The target is a pyridoxamine 5'-phosphate oxidase putative domain-containing protein from Actinomycetota.

Target sequence: MSGLTASIGDAQYISLMTYRKDGTGVATPVWVADRGNFLFAWTQADSGKAKRIARDPVVQIAVCTASGKLKSGYVPATARLLDGGGEKMVRELMLNKYGWKLKFLIWQQKVRGKNIEHIGIQITIGGDLTRPQDSPVFD

Starting minibinder: DSEEYWVELFMRAFEEMIRRGLATEEELDDVFDRANKGEESEEFLRKLRRIMREAWAIILEALQ

None of these binders has been made or tested, so every structure and binding effect here is a prediction.

## Step 1: The first loop and helix

Problem: Binder E3 forms salt bridges with target R112 and K114, E8 contacts target Y13 and A66, and F14 rests on target W100 and F104. After E3P+E8Q+F14M, does the binder bind more or less avidly?

Solution: More avidly, the prediction says, and this becomes the running best. M14 keeps both aromatic partners, P3 and Q8 only graze the target, and binder E4 takes over the bridge to target R112. The contacts do not explain the gain.

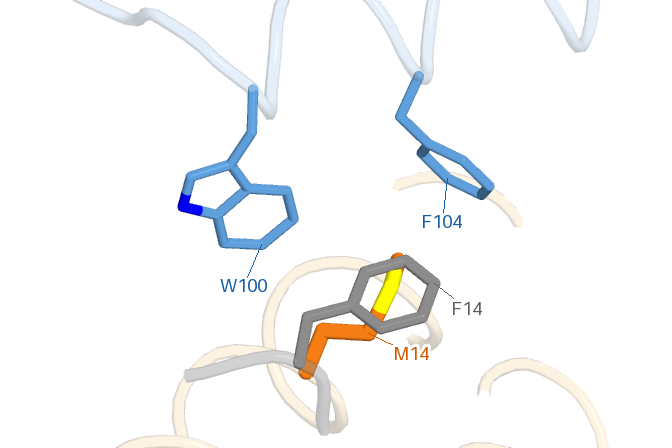
F14M, with the old side chain gray, the new one orange, and target W100 and F104 blue. Here and below, any dashes link polar atoms that lie close in one sampled model; the discussion ignores those that don't recur across predictions.

## Step 2: Moving aromatics around

Problem: Binder S2 grazes target P29, W6 meets target Q108, E25 meets target W100, and M52 lies against target F104 and W107. Is S2L+W6N+E25F+M52W neutral for binding?

Solution: No, it is predicted to be detrimental. L2 settles onto target Y13, P29, V30, W31 and A66, and F25 and W52 keep their partners, but N6 loses target Q108. That loss, or the added bulk, may outweigh the new packing.

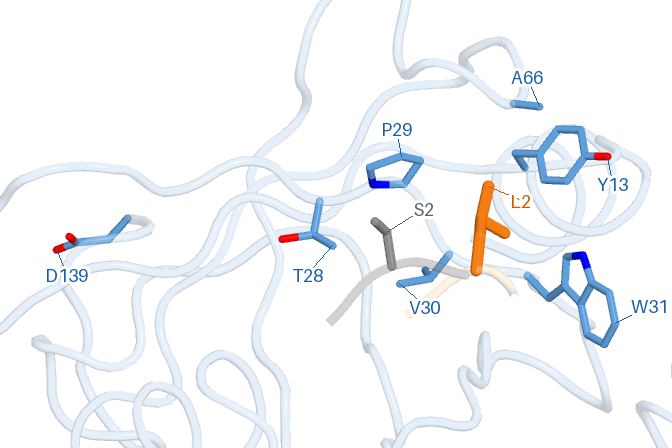
S2L beside target Y13, P29, V30, W31 and A66.

## Step 3: Two helices at once

Problem: Binder Q8 brushes target A66, E15 and D33 pair with target K101 and K103 respectively, and F32 nestles among target W100, K103, F104 and W107. Does Q8N+E15R+F32L+D33H retain less affinity than the running best?

Solution: Yes, far less is predicted, and no reliable bound structure emerges. Removing both acids while shrinking a central side chain is a plausible cause.

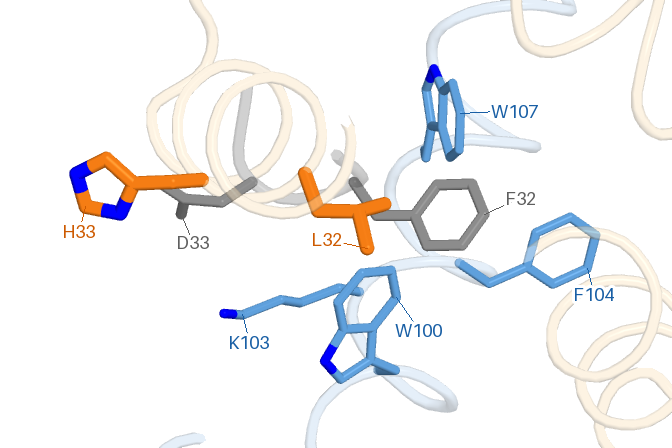
F32L+D33H with target W100, K103, F104 and W107.

## Step 4: Near the N-terminus

Problem: Binder D1 skims the target around K49, V7 touches target F104, and Q8 brushes target A66. Does D1A+V7I+Q8E leave binding intact?

Solution: Yes, predicted binding is essentially untouched, and the running best stays. I7 also reaches target L105 and Q108, while binder E4 loses its bridge to target R112. These changes may cancel out.

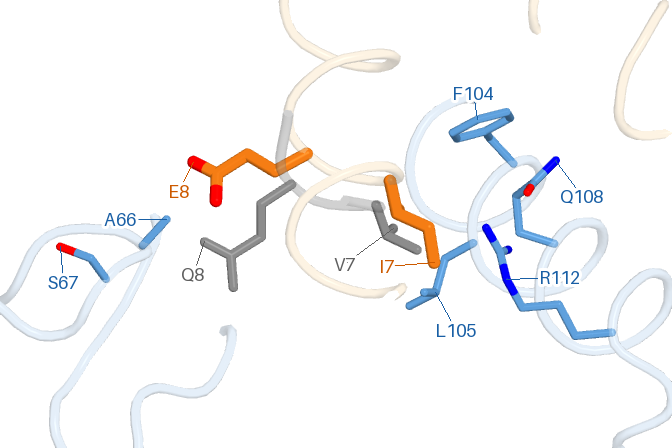
V7I+Q8E with target A66, F104, L105 and Q108.

## Step 5: Relocating acids

Problem: Binder E4 pairs with target R112, E15 pairs with target K101, and F32 sits among the target's aromatic rings. Is E4S+E15I+F32E a stronger binder than the running best, or a weaker one?

Solution: A much weaker one, by prediction, with no dependable placement on the target. Burying a charge among those rings is probably costly, and the missing salt bridges may add to it.

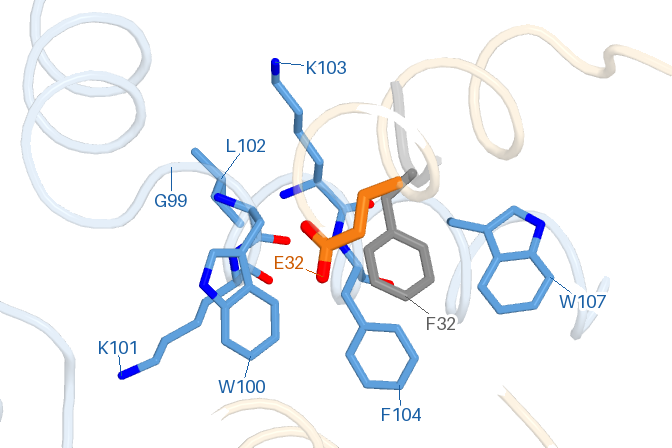
F32E, overlaid on the earlier pose, with target W100, K103, F104 and W107.

## Step 6: Positions 4, 28 and 32

Problem: Binder E4 bridges to target R112, while L28 and the central F32 both lean on target W100. Would E4A+L28K+F32H help or hurt the interaction?

Solution: Hurt, and badly, in the model. The bound arrangement is uncertain, but lysine and histidine likely make this face of helix 2 too polar for its aromatic partners.

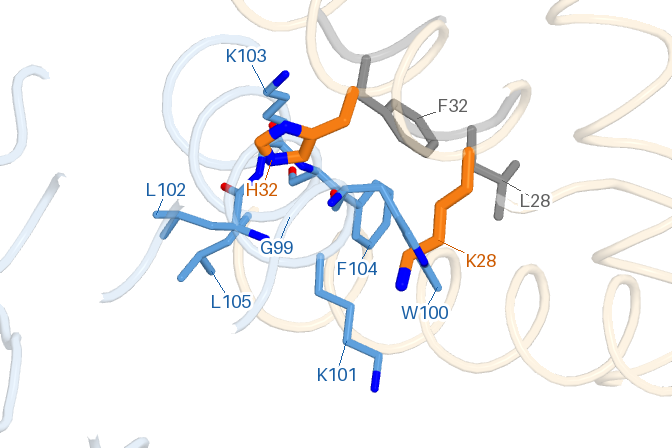
L28K+F32H, overlaid on the earlier pose, with target W100, K103 and F104.

## Step 7: Two methionines and an aspartate

Problem: Binder M11 fits among target W31, K101, F104 and L105, D33 pairs with target K103, and M52 covers target F104 and W107. After M11Y+D33L+M52S, is binding more or less avid?

Solution: Far less avid, the calculation suggests, with no credible complex. Tyrosine may fit poorly where flexible methionine sits, serine offers little packing surface, and leucine cannot form a salt bridge.

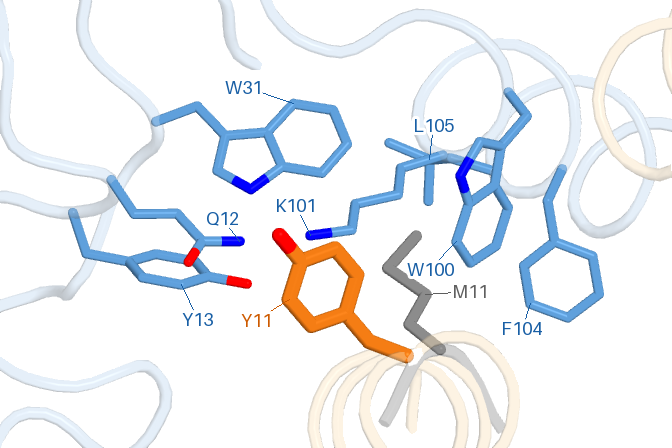
M11Y, overlaid on the earlier pose, with target W31, K101, F104 and L105.

## Step 8: Three acidic positions

Problem: Binder D1 lightly touches the target near K49. E15 and E25 lie against target W100, with E15 also bridging to target K101. Is D1E+E15L+E25L a neutral change?

Solution: No, it is computed to be detrimental. E1 gains a backbone hydrogen bond with target W42, but L15 packs without the salt bridge, and binder I18 and L25 ease off target W100. Those losses probably dominate.

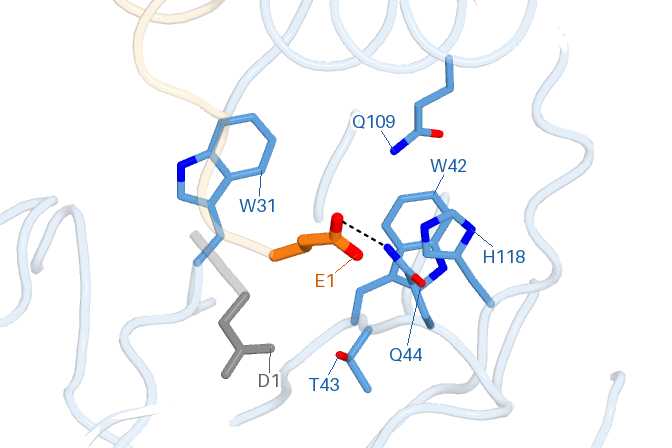
D1E near target W42 and Q44, with the old binder overlaid on the new pose.

## Step 9: Across all three helices

Problem: Binder W6, L28 and L48 touch target Q108, W100 and W107 respectively, and M11 sits between target W31 and F104. Does W6Q+M11Q+L28M+L48F retain less affinity than the running best?

Solution: Yes, it is expected to retain less. Q11 hydrogen-bonds to the backbone of target K101 but leaves target W31 and L105, and Q6 leaves target Q108. M28 and F48 keep their partners. A hydrogen bond may not repay the lost hydrophobic contact.

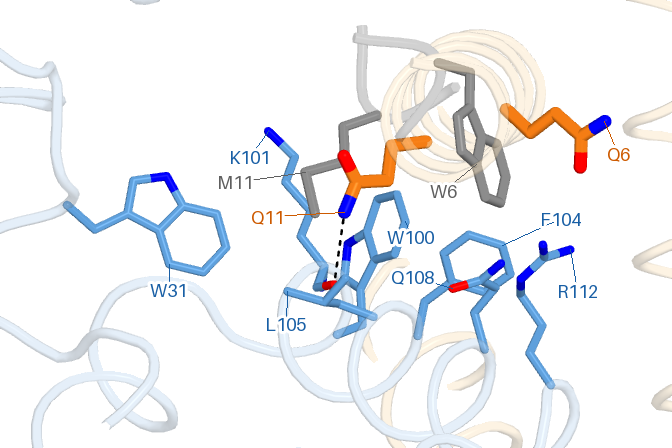
W6Q+M11Q with target W31, K101, F104 and Q108.

## Step 10: A pair of arginines

Problem: Binder D1 lies loosely near target K49, while E15 and D33 pair with target K101 and K103. Does D1E+E15R+D33R leave binding intact?

Solution: No, it severely impairs predicted binding, leaving no trustworthy pose. The arginines would face target lysines, likely turning attraction into repulsion.

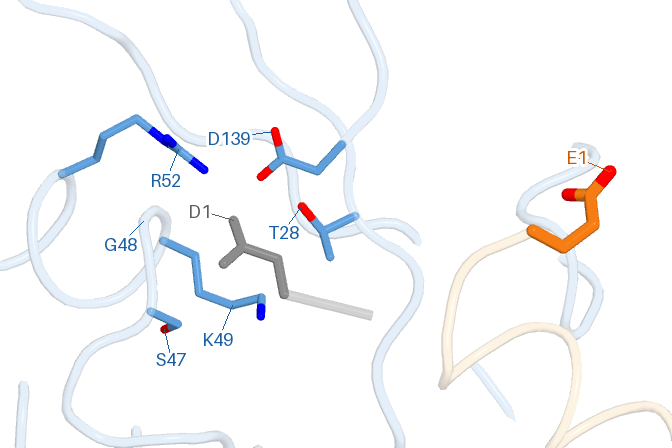
D1E, overlaid on the earlier pose, with target T28, S47, G48 and K49.

## Step 11: The opening residues and position 33

Problem: Binder S2 grazes target P29, E4 and D33 bridge to target R112 and K103, and Y5 has no lasting contact. Which better describes S2F+E4G+Y5R+D33E: stronger than the running best, or weaker?

Solution: Stronger, as modelled, and it becomes the running best. F2 spreads over target Y13, P29, V30, W31 and A66, and binder P3 gains target W31 and L105. E33 keeps its bridge, while G4 and R5 hold no steady contact. Covering this largely hydrophobic patch may help, but leucine covers it too in the unsuccessful step 2, so the accompanying replacements probably matter.

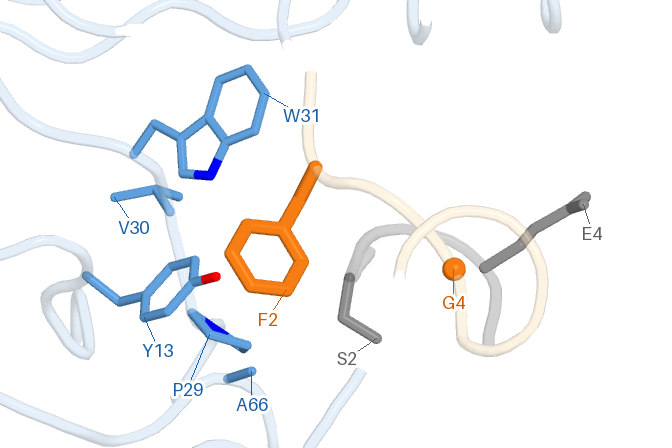
S2F+E4G near target Y13, P29, V30, W31 and A66, with the old binder overlaid on the new pose.

## Step 12: The middle of the interface

Problem: Binder M11, F32 and M52 surround target F104, and E33 pairs with target K103. Would M11V+F32K+E33W+M52F help or hurt?

Solution: Hurt, by a wide predicted margin, and the binder shifts position. F52 adds contact with target K103, but V11 only grazes target W100, K32 keeps that tryptophan alone, and W33 finds no stable partner. The hydrophobic centre appears to lose its fit.

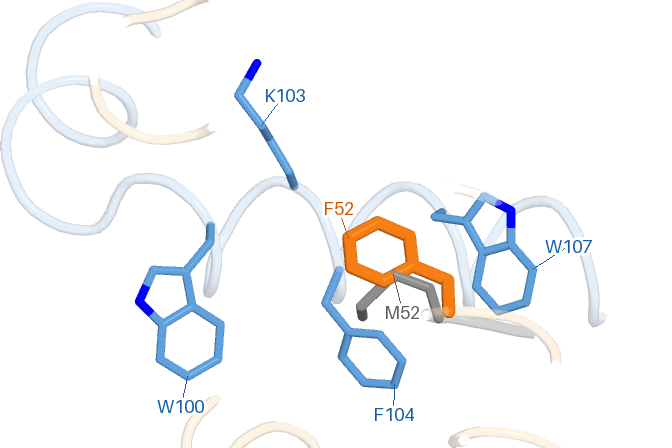
M52F near target K103, F104 and W107, with the old binder overlaid on the new pose.

## Step 13: Charges on helix 2

Problem: Binder Q8 brushes target A66, and D29 and E33 both pair with target K103. After Q8N+D29R+E33K, does the binder hold on more or less avidly?

Solution: Much less avidly, the model suggests, and it cannot place the binder reliably. As in step 10, positive side chains facing a target lysine probably repel it.

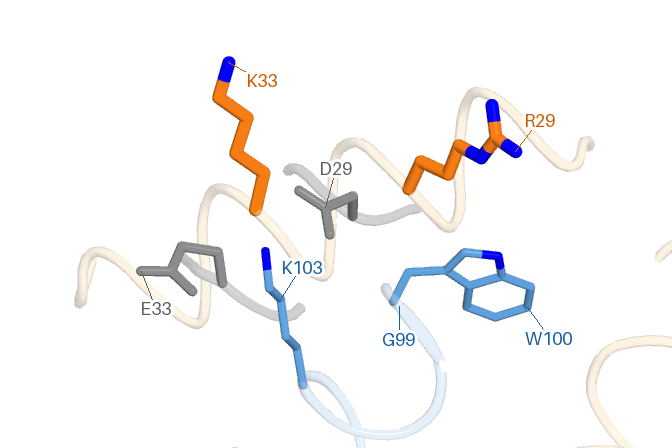
D29R+E33K with target G99, W100 and K103.

## Step 14: Branches and hydroxyls

Problem: Binder V7 touches target F104 and Q108, M11 touches target W31, W100, K101 and F104, and E33 bridges to target K103. Is V7T+M11I+E33S neutral for binding?

Solution: Yes, it is predicted to be neutral, and the running best stays. T7 and I11 touch less of the target but both keep its F104, and S33 hydrogen-bonds to target K103. The bridge from position 33 seems dispensable, perhaps because binder D29 supplies another.

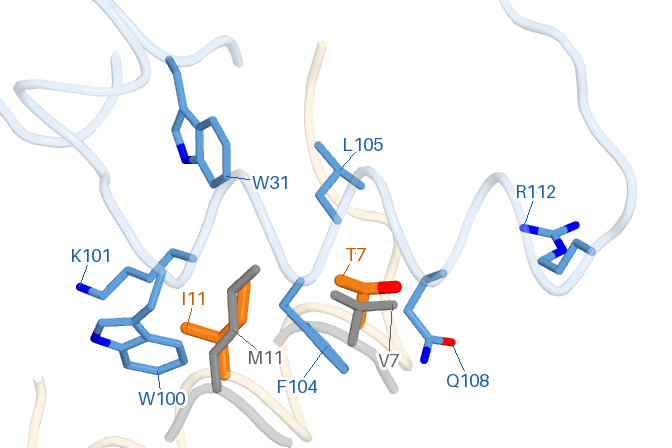
V7T+M11I with target W31, K101, F104 and Q108.

## Step 15: Positions 2, 28 and 36

Problem: Binder F2 covers the patch around target W31, L28 meets target W100, and N36 hydrogen-bonds to the target backbone at K103 and W107. Does F2L+L28R+N36M retain less affinity than the running best?

Solution: Yes, far less by prediction, with no convincing bound structure. Methionine cannot reproduce asparagine's side-chain hydrogen bonds, and arginine brings positive charge toward a lysine-rich helix. Either could contribute.

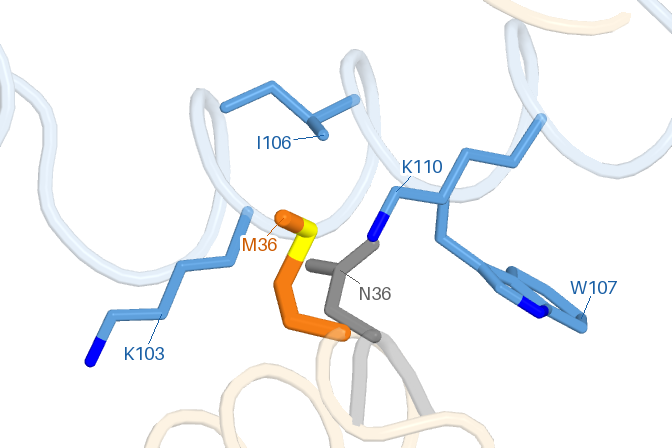
N36M, overlaid on the earlier pose, with target K103, I106, W107 and K110.

## Step 16: Side-chain shapes

Problem: Binder D1 rests on target Q44, F2 covers the target's W31 patch, and M14 and L28 both touch target W100. Does D1H+F2I+M14Y+L28V leave binding intact?

Solution: No, computed binding is greatly impaired. Altered packing around target W100 or W31 could be responsible, but there is no reliable pose to explain the result.

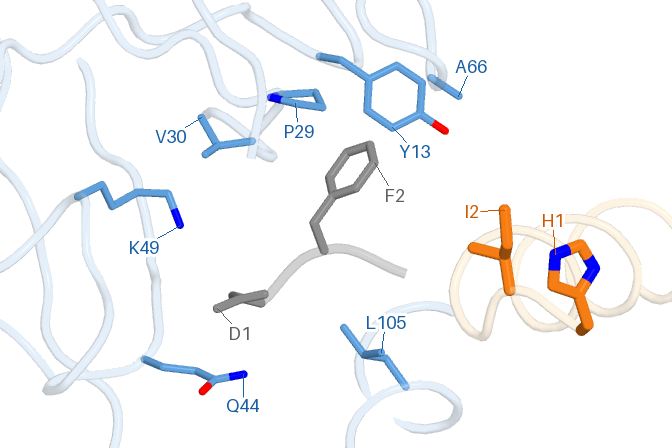
D1H+F2I, overlaid on the earlier pose, with target Y13, P29, Q44 and A66.

## Step 17: Helix 1 and position 35

Problem: Binder V7 and M11 lie against target F104, E15 pairs with target K101, and A35 touches target W107. Is V7L+M11P+E15D+A35V a stronger or weaker binder than the running best?

Solution: A far weaker one, according to the prediction, with its position on the target unresolved. Proline lacks the backbone NH that a helix uses for hydrogen bonding, so it may distort helix 1, though the other replacements could share the blame.

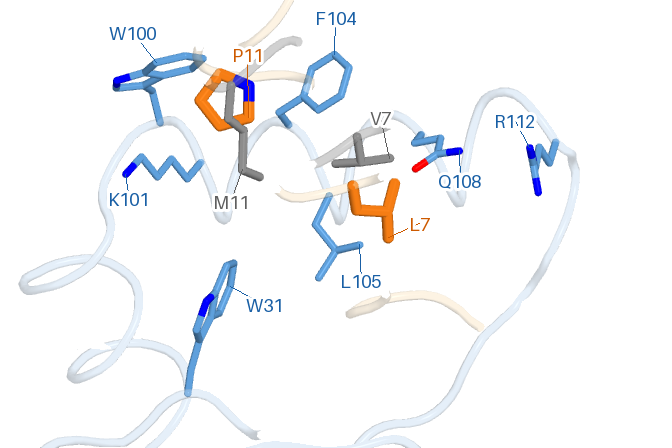
V7L+M11P with target W31, W100, K101, F104 and Q108.

## What the predictions favor

The best design overall comes from step 11 and carries S2F+E3P+E4G+Y5R+E8Q+F14M+D33E relative to the start.

Final sequence: DFPGRWVQLFMRAMEEMIRRGLATEEELDDVFERANKGEESEEFLRKLRRIMREAWAIILEALQ

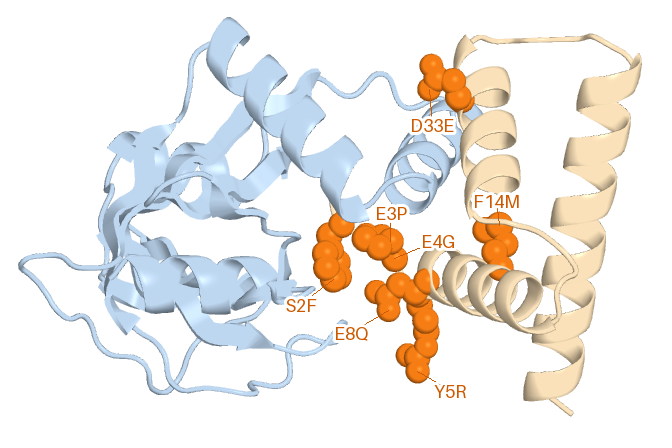
The final complex, with the target pale blue, the binder pale orange, and side chains that differ from the start as orange spheres.

Every step combines replacements, so preferences at single positions are inferences. Chiefly, the predictions favor a hydrophobic face against target W100, F104 and W107, built from binder V7, F10, M11, M14, I18, L28, F32, A35, L48 and M52. Every variant replacing F32 fares far worse, and every one replacing L28 or M52 loses ground. Position 11 suits methionine and tolerates isoleucine.

Around that face, they favor acids at binder positions 15 and 29 opposite target K101 and K103, an acid or serine at 33, and asparagine at 36 to hydrogen-bond with the target backbone. Phenylalanine at binder position 2 extends the interface onto the target's W31 patch. They disfavor positive charges facing the target's lysines, charged or polar side chains at binder positions 28 and 32, and proline within helix 1.